# Designing a minibinder for a Weissella transcriptional repressor

The target is a transcriptional repressor from Weissella.

Target sequence: MAQPTMVDDYQAALVTLQEAGHKLTAPRKTILHYLVSTDQYPTADMIYQDLLKQGHQYSLATIYNTLDILETCQLVLAIDSEQDGKRHYDYFGHPHYHVICVRCGRIADANNFDFSQLPNAASQATGYHIQNYEVMVKGLCPQCQERLATDQTEID

Starting binder sequence: MQIFRFRYDGNDFLIIVDPDSDDAPLRGEVYVNGREVPAELVNAFLESFYRLRHGDPEPPPALRLPR

Predicted structure:
Amino acid sequence: MAQPTMVDDYQAALVTLQEAGHKLTAPRKTILHYLVSTDQYPTADMIYQDLLKQGHQYSLATIYNTLDILETCQLVLAIDSEQDGKRHYDYFGHPHYHVICVRCGRIADANNFDFSQLPNAASQATGYHIQNYEVMVKGLCPQCQERLATDQTEID
Amino acid sequence: MQIFRFRYDGNDFLIIVDPDSDDAPLRGEVYVNGREVPAELVNAFLESFYRLRHGDPEPPPALRLPR
């Protein structure tokens, strides 16, 4: 029994979608299940191809329409990649953050911090209705830390 | 029902989509400069529109009308 939290996440996401007033159509359920299950940040084209391999012939228009709905419900975040110039999608059922190495650009994901109060605090401070958020932490990865330590030792 | 109105590459677009029609091919109507696009071309236009709306890197050929 490998991943009971994925099943719980999918069921909770279905409730979120339905409570927002959206029909649970077959494409919506299938695309959501795919996004909850993947550990990649797919593009719309990747979602299309992977679902086609699974025997689901959904049009790109249907996939984009579903992504619009999932973003509105704050179940998915859109991330624009400078590396390929394409939009990637991240399932956002649990708050997490990204740590980027400012020297080499490696990114690590972490989920060991509770951001649940952040939207309410931001709303109380500004009066804004908070729709979503993204947290990025900047630092040095272990490999770049070792490289700097080695460089300092070798200089002398 | 969602309605999108915009100007692209010198043409006026009106796109009308029922977002809940996705159990079948997503249904839509597309008008370019007030003229309805033939039904057999609608899916290509919808794909092109959604790529543009979602910031995908190449505007698809369907939104570029013949001269």

All structures and effects on binding described here come from computational prediction, not from laboratory measurement.

## Round 1

Problem: What is the predicted verdict on the binder mutations Gln2→Arg/Leu26→Asn/Leu46→Trp/Arg51→Lys?

Solution: Strongly detrimental, so the starting design remains the reference, the best so far on which each round builds. There, Leu26 rests against target Ala61 and Asn65, and Arg51 forms a salt bridge with target Asp45. The variant cannot be placed reliably, leaving its contacts unknown.

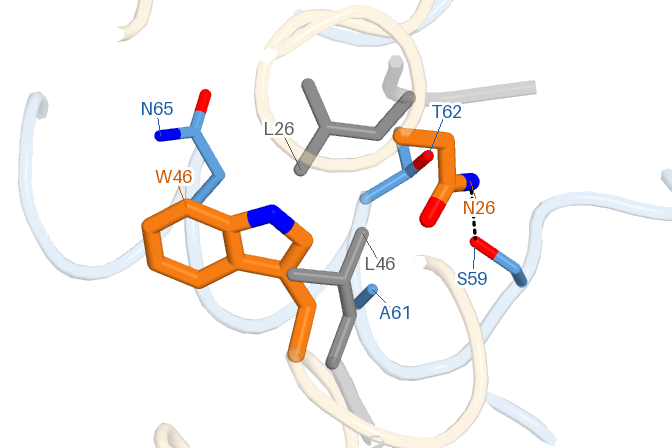
Leu26→Asn/Leu46→Trp near target Ala61 and Asn65, with old side chains gray, new ones orange and target residues blue. In every panel, a dashed line is a polar contact in that particular model; the text goes by what most predictions agree on, which may be fewer bonds.

## Round 2

Problem: Is predicted binding lost with Pro19→Asn/Asp23→Asn/Tyr50→Trp/Arg53→Asn?

Solution: Yes, it declines sharply, and no dependable complex emerges. In the reference, Tyr50 lies across target Ala61, Tyr64 and Asn65, while Arg53 pairs with target Asp68. Tryptophan may be too bulky, and asparagine cannot supply arginine's charge.

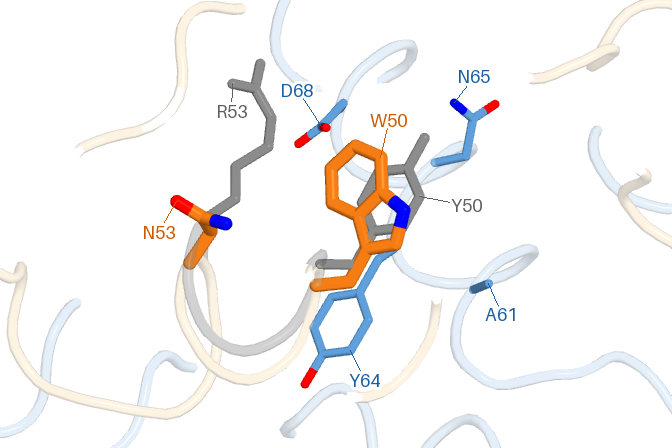
Tyr50→Trp/Arg53→Asn beside target Tyr64, Asn65 and Asp68.

## Round 3

Problem: Is Asp20→Thr/Glu47→Gln/Arg53→Ile/Asp56→Glu expected to increase affinity?

Solution: No; a large decrease is expected, with the binder's position uncertain. Neutral replacements cannot keep the salt bridges from Asp20 to target Arg28 and from Arg53 to target Asp68, a plausible cause.

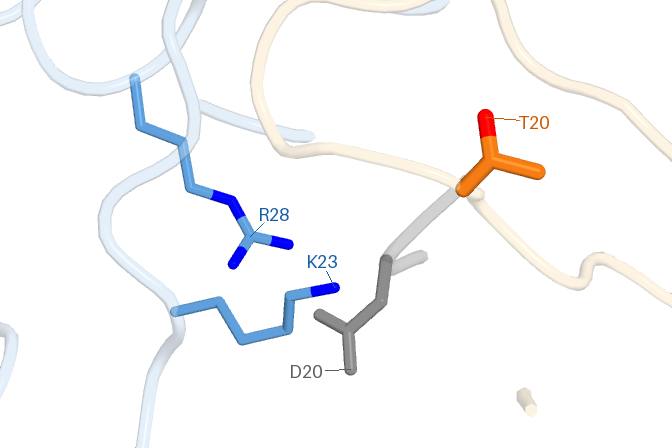
Asp20→Thr overlaid on the reference pose, near target Lys23 and Arg28.

## Round 4

Problem: Is the Asp22→Glu/Asp23→Ala/Ala24→Asp/Pro25→Gln variant predicted to bind worse?

Solution: No, far better, and it becomes the reference. Glu22 gives up Asp22's salt bridge to target Arg28 but takes over Asp23's hydrogen bond to the target Ala26 backbone, while Ala23 makes little contact.

Two previously idle positions now engage. Asp24 lies against target Gln57 and Tyr58, and its backbone hydrogen-bonds to the target's Ser59 backbone and Thr62. Gln25 also meets target Ser59. Elsewhere, Gln2 and Tyr50 gain hydrogen bonds to target Asn65, as does the Leu26 backbone to target Thr62, though Pro19 loses its bond to target Asn65. Removing proline may let the loop settle closer, but no mutation can be credited alone.

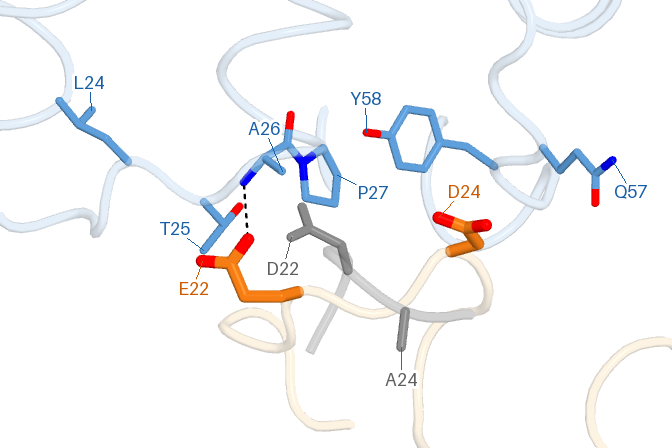
Asp22→Glu/Ala24→Asp near target Ala26, Gln57 and Tyr58, with the old binder overlaid on the new pose.

## Round 5

Problem: Would Asp20→Ala/Leu46→Met/Asp56→Glu/Pro57→Val be predicted to bind better or worse than the reference?

Solution: Much worse. Met46 gains contact with target Ala61, but Ala20 loses the salt bridge to target Arg28, and Val57 lets go of target Lys86. Glu56 keeps the hydrogen bond to target Tyr64 yet approaches target Asp45, which probably repels it.

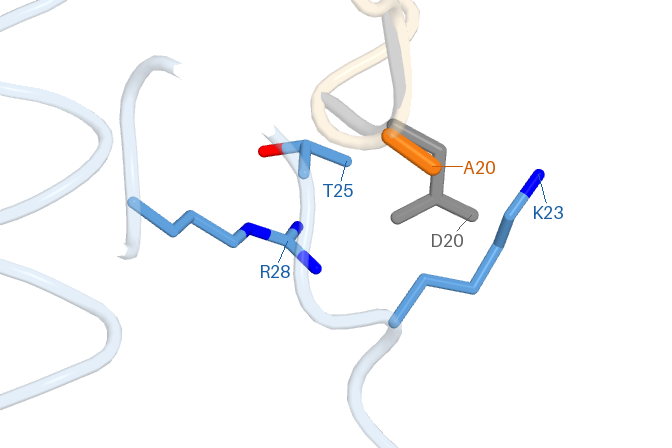
Asp20→Ala beside target Lys23, Thr25 and Arg28.

## Round 6

Problem: Is Val17→Ile/Pro19→Tyr/Ser21→Thr/Ala23→Gln likely to make the binder stickier?

Solution: No, it is predicted to be far less sticky. Tyr19 leans on target Thr25 and Pro27, replacing Pro19's backbone hydrogen bond to target Arg28. The binder's unchanged Asp20 also loses its salt bridge to that arginine, suggesting a shifted loop.

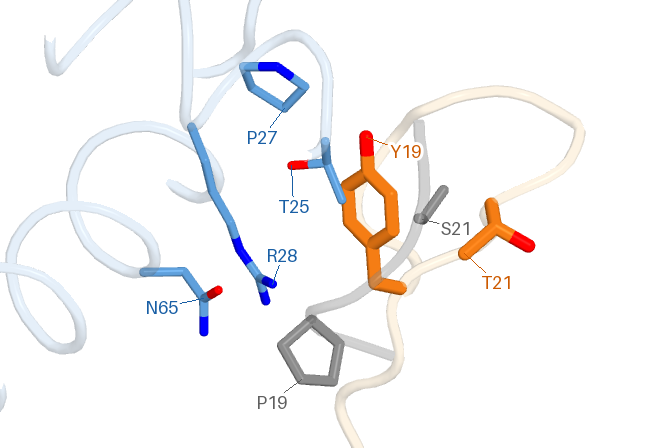
Pro19→Tyr/Ser21→Thr near target Thr25, Pro27 and Arg28.

## Round 7

Problem: What is the computed verdict on Glu47→Ser/Tyr50→Arg/Arg53→Gly/Asp56→Phe?

Solution: Highly detrimental, with no trustworthy placement. The mutations remove Tyr50's ring, Arg53's charge and the Asp56 side chain that sits against target Tyr64. Glycine may also weaken the binder's helix.

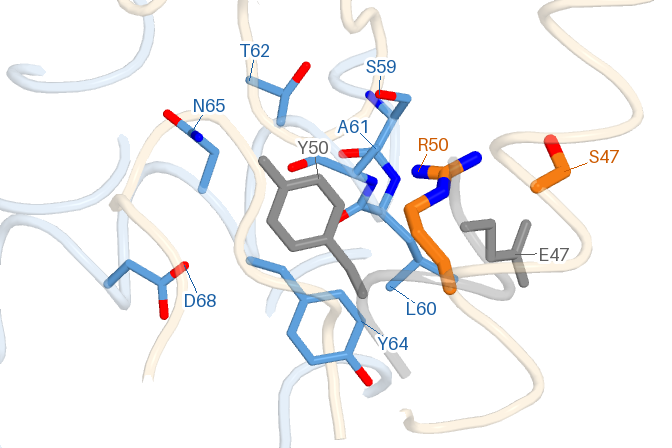
Glu47→Ser/Tyr50→Arg overlaid on the reference pose, near target Leu60, Tyr64 and Asn65.

## Round 8

Problem: Is modelled binding lost with Asp20→Ile/Ala23→Arg/Gln25→Arg/Arg51→Glu?

Solution: Yes, it falls steeply, and the complex is unresolved. Judging from the reference, Glu51 would face target Asp45 with a like charge, while Ile20 could not pair with target Arg28.

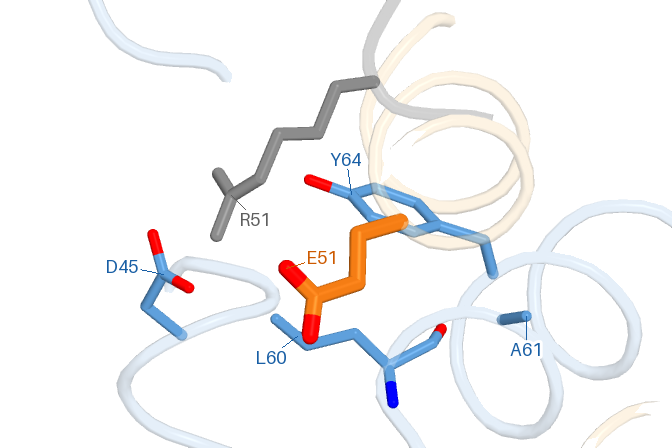
Arg51→Glu overlaid on the reference pose, near target Asp45 and Tyr64.

## Round 9

Problem: Is Gln25→Glu/Tyr50→His/Arg51→Lys/Arg53→Gln expected to raise affinity?

Solution: No; a large drop is expected, and the new contacts cannot be read reliably. Histidine offers less packing surface than Tyr50, and Gln53 lacks a charge for target Asp68. Lys51 stays positive but may not match arginine's fit against target Tyr64.

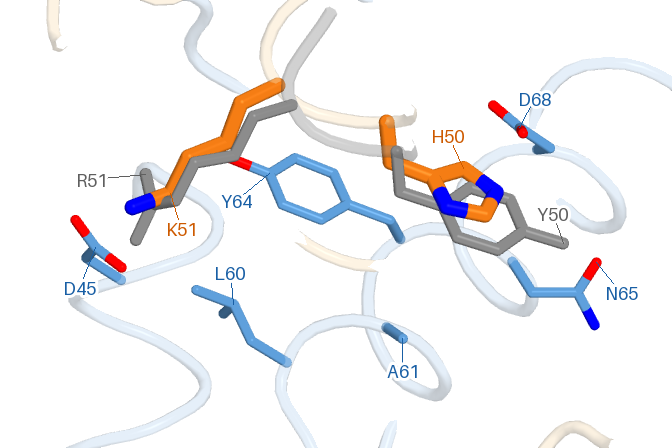
Tyr50→His/Arg51→Lys beside target Asp45, Tyr64 and Asn65.

## Round 10

Problem: Is the Gln25→Tyr/Tyr50→Leu/Arg51→Leu/Pro57→Asn variant predicted to bind worse?

Solution: Yes, far worse, without a convincing bound arrangement. Leucine side chains can reproduce neither Tyr50's hydrogen bond to target Asn65 nor Arg51's salt bridge to target Asp45, so hydrophobicity alone may not suit this patch.

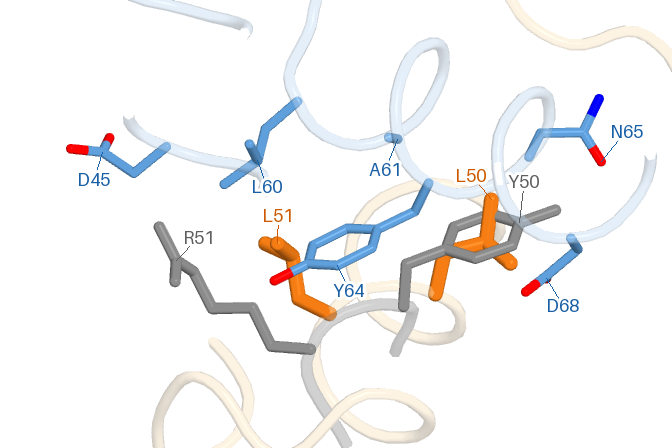
Tyr50→Leu/Arg51→Leu near target Asp45, Tyr64 and Asn65.

## Round 11

Problem: Would Pro19→Leu/Glu22→Lys/Ala23→Gly/Leu26→Thr bind better or worse than the reference?

Solution: Much worse in the prediction, which finds no clear placement. Losing proline and adding glycine may loosen the binder's loop, and threonine may cover target Ala61 and Asn65 less well than Leu26 does.

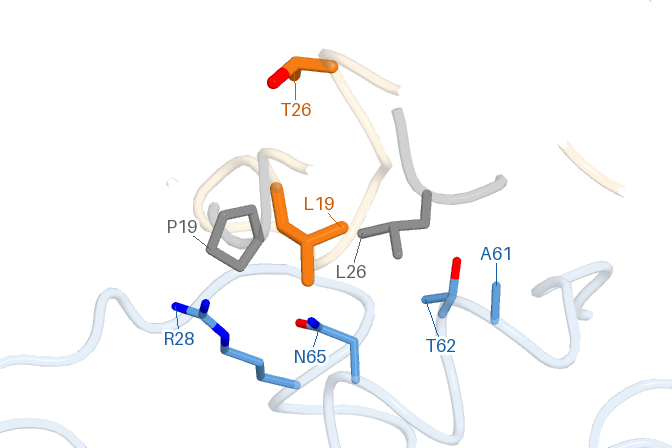
Pro19→Leu/Leu26→Thr overlaid on the reference pose, near target Arg28, Ala61 and Asn65.

## Round 12

Problem: Is Glu22→Lys/Leu46→Gly/Glu47→Tyr/Arg53→Pro likely to make the binder stickier?

Solution: No, it is modelled as far less sticky, and its pose is doubtful. Lysine cannot accept a hydrogen bond from the target Ala26 backbone as Glu22 can. Glycine and proline could also disrupt the binder helix facing target Leu60 and Asp68.

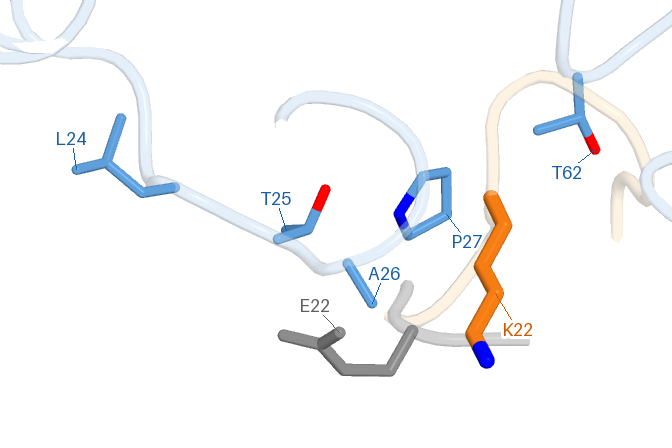
Glu22→Lys overlaid on the reference pose, near target Thr25 and Ala26.

## Round 13

Problem: What is the predicted verdict on Asp24→Leu/Gln25→Tyr/Leu46→Ile/Asp56→Glu?

Solution: Severely detrimental, with no reliable complex to inspect. In the reference, Asp24 and Gln25 fit along target Gln57, Tyr58 and Ser59. Bulkier, more hydrophobic side chains might upset the backbone hydrogen bonds there.

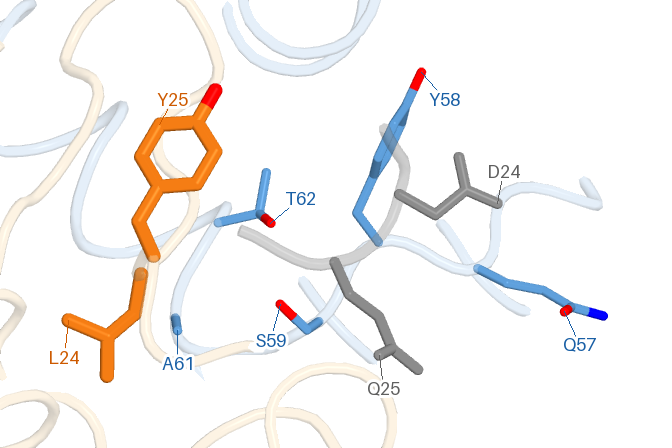
Asp24→Leu/Gln25→Tyr overlaid on the reference pose, near target Gln57, Tyr58 and Ser59.

## Round 14

Problem: Is computed binding lost with Asp20→Pro/Glu47→Leu/Arg51→Lys/His54→Lys?

Solution: Yes, it declines greatly, leaving the pose undetermined. The reference's His54 rests on target Tyr64 and hydrogen-bonds to target Asp68 and Tyr89, a combination lysine may not manage. Pro20 also removes the charge facing target Arg28.

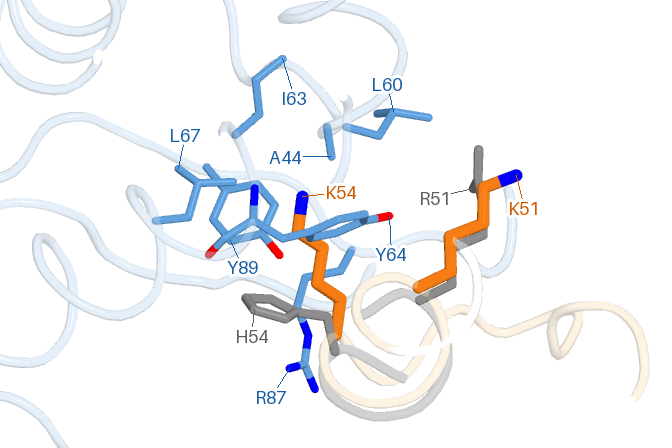
Arg51→Lys/His54→Lys overlaid on the reference pose, near target Tyr64, Arg87 and Tyr89.

## Round 15

Problem: Is Gln2→Leu/Phe13→Tyr/Val17→Ile/Glu22→Asp expected to increase affinity?

Solution: No; a decrease is expected. Asp22 preserves Glu22's contacts with target Thr25 and Ala26, while Tyr13 and Ile17 make no lasting target contact. The clearest loss, and a possible cause, is Gln2's hydrogen bond to target Asn65.

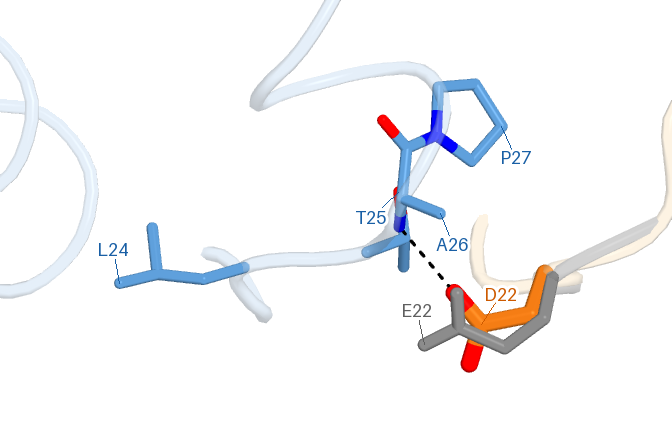
Glu22→Asp beside target Thr25 and Ala26.

## Round 16

Problem: Is the Asp20→Gln/Ala23→Gln/Glu47→Ser/Arg53→Ile variant predicted to bind worse?

Solution: Yes, much worse, and it cannot be positioned with confidence. As in round 3, the binder loses its charged partners for target Arg28 and Asp68 together, which may explain the similar result.

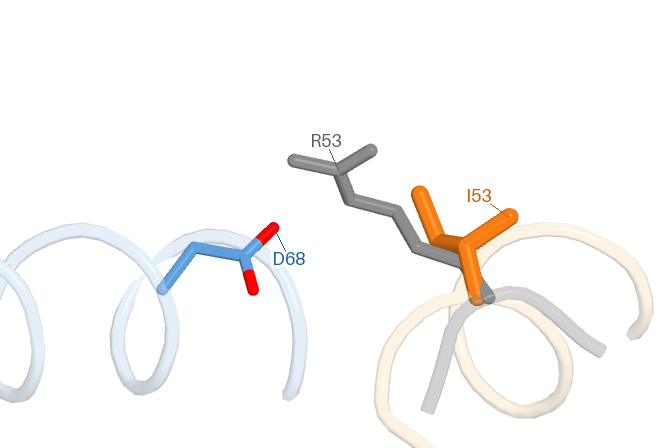
Arg53→Ile overlaid on the reference pose, near target Asp68.

## Round 17

Problem: Would Ser21→Ala/Glu22→Asp/Ala23→Asp/Gln25→Asp be expected to bind better or worse than the reference?

Solution: Worse. Asp22 trades contacts with target Thr25 and Ala26 for a salt bridge to target Lys23, and Asp25 adds hydrogen bonds to target Ser59 and Thr62. However, binder Asp24 loses its backbone bonds to those last two residues, and the gains apparently do not compensate.

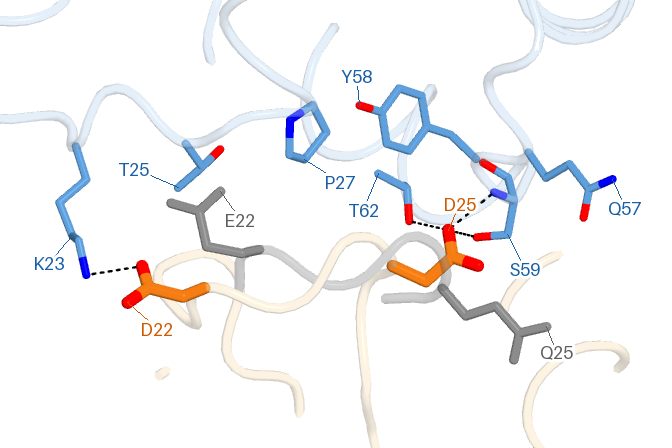
Glu22→Asp/Gln25→Asp near target Lys23, Ser59 and Thr62.

## Round 18

Problem: Is Ile15→Ala/Ala39→Pro/Phe45→Tyr/Arg53→Lys likely to make the binder stickier?

Solution: Yes, it is predicted to be stickier and becomes the reference. Lys53 keeps the salt bridge to target Asp68, and the other mutated positions have no lasting target contact before or after.

Binder Asn43 now hydrogen-bonds to target Ser59 and touches target Ala61, while Gln25 leaves target Ser59. Binder His54 bonds to target Arg87 through its side chain instead of its backbone and releases target Tyr89. The helix may have shifted, but the contacts do not reveal which mutation helps.

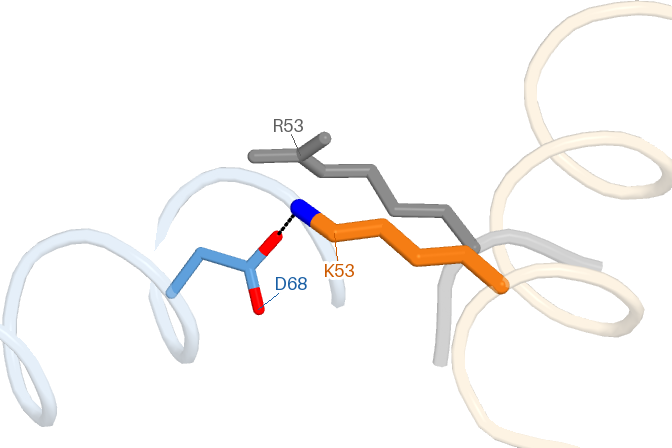
Arg53→Lys beside target Asp68.

## The resulting design

The best design carries Asp22→Glu/Asp23→Ala/Ala24→Asp/Pro25→Gln from round 4 and Ile15→Ala/Ala39→Pro/Phe45→Tyr/Arg53→Lys from round 18. It is predicted to bind far better than the start, with a confidently modelled interface.

Final binder sequence: MQIFRFRYDGNDFLAIVDPDSEADQLRGEVYVNGREVPPELVNAYLESFYRLKHGDPEPPPALRLPR

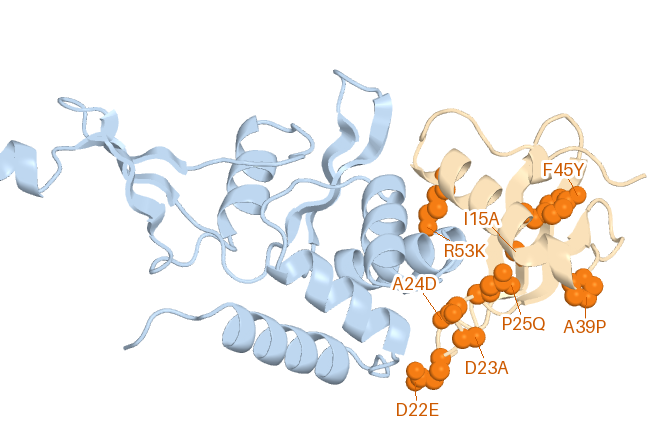
The final complex, with the target pale blue, the binder pale orange and side chains that differ from the start as orange spheres.

## What this target wants from a binder

Because the mutations come in groups, preferences at single positions are inferences.

In the binder's loop, the predictions favor Pro19 and an acidic Asp20 facing target Arg28, Glu22 reaching the target Ala26 backbone, and Asp24 with its backbone bonded to target Ser59 and Thr62. Hydrophobic Leu26 covers target Ala61 and Asn65, and polar Gln2 adds a hydrogen bond to the latter.

On the binder's helix, they favor polar Asn43 at target Ser59 and the rings of Tyr50 and His54 against target Tyr64, with Asp56 bonding to it from the following loop. Positive side chains meet the target's acids: Arg51 for target Asp45, and lysine or arginine at position 53 for target Asp68.

The predictions disfavor designs that neutralize or reverse these charge pairs, replace the binder's Pro19, Leu26, Tyr50 or Arg51, put lysine at its position 22, or gain side-chain contacts at the expense of the loop's backbone hydrogen bonds.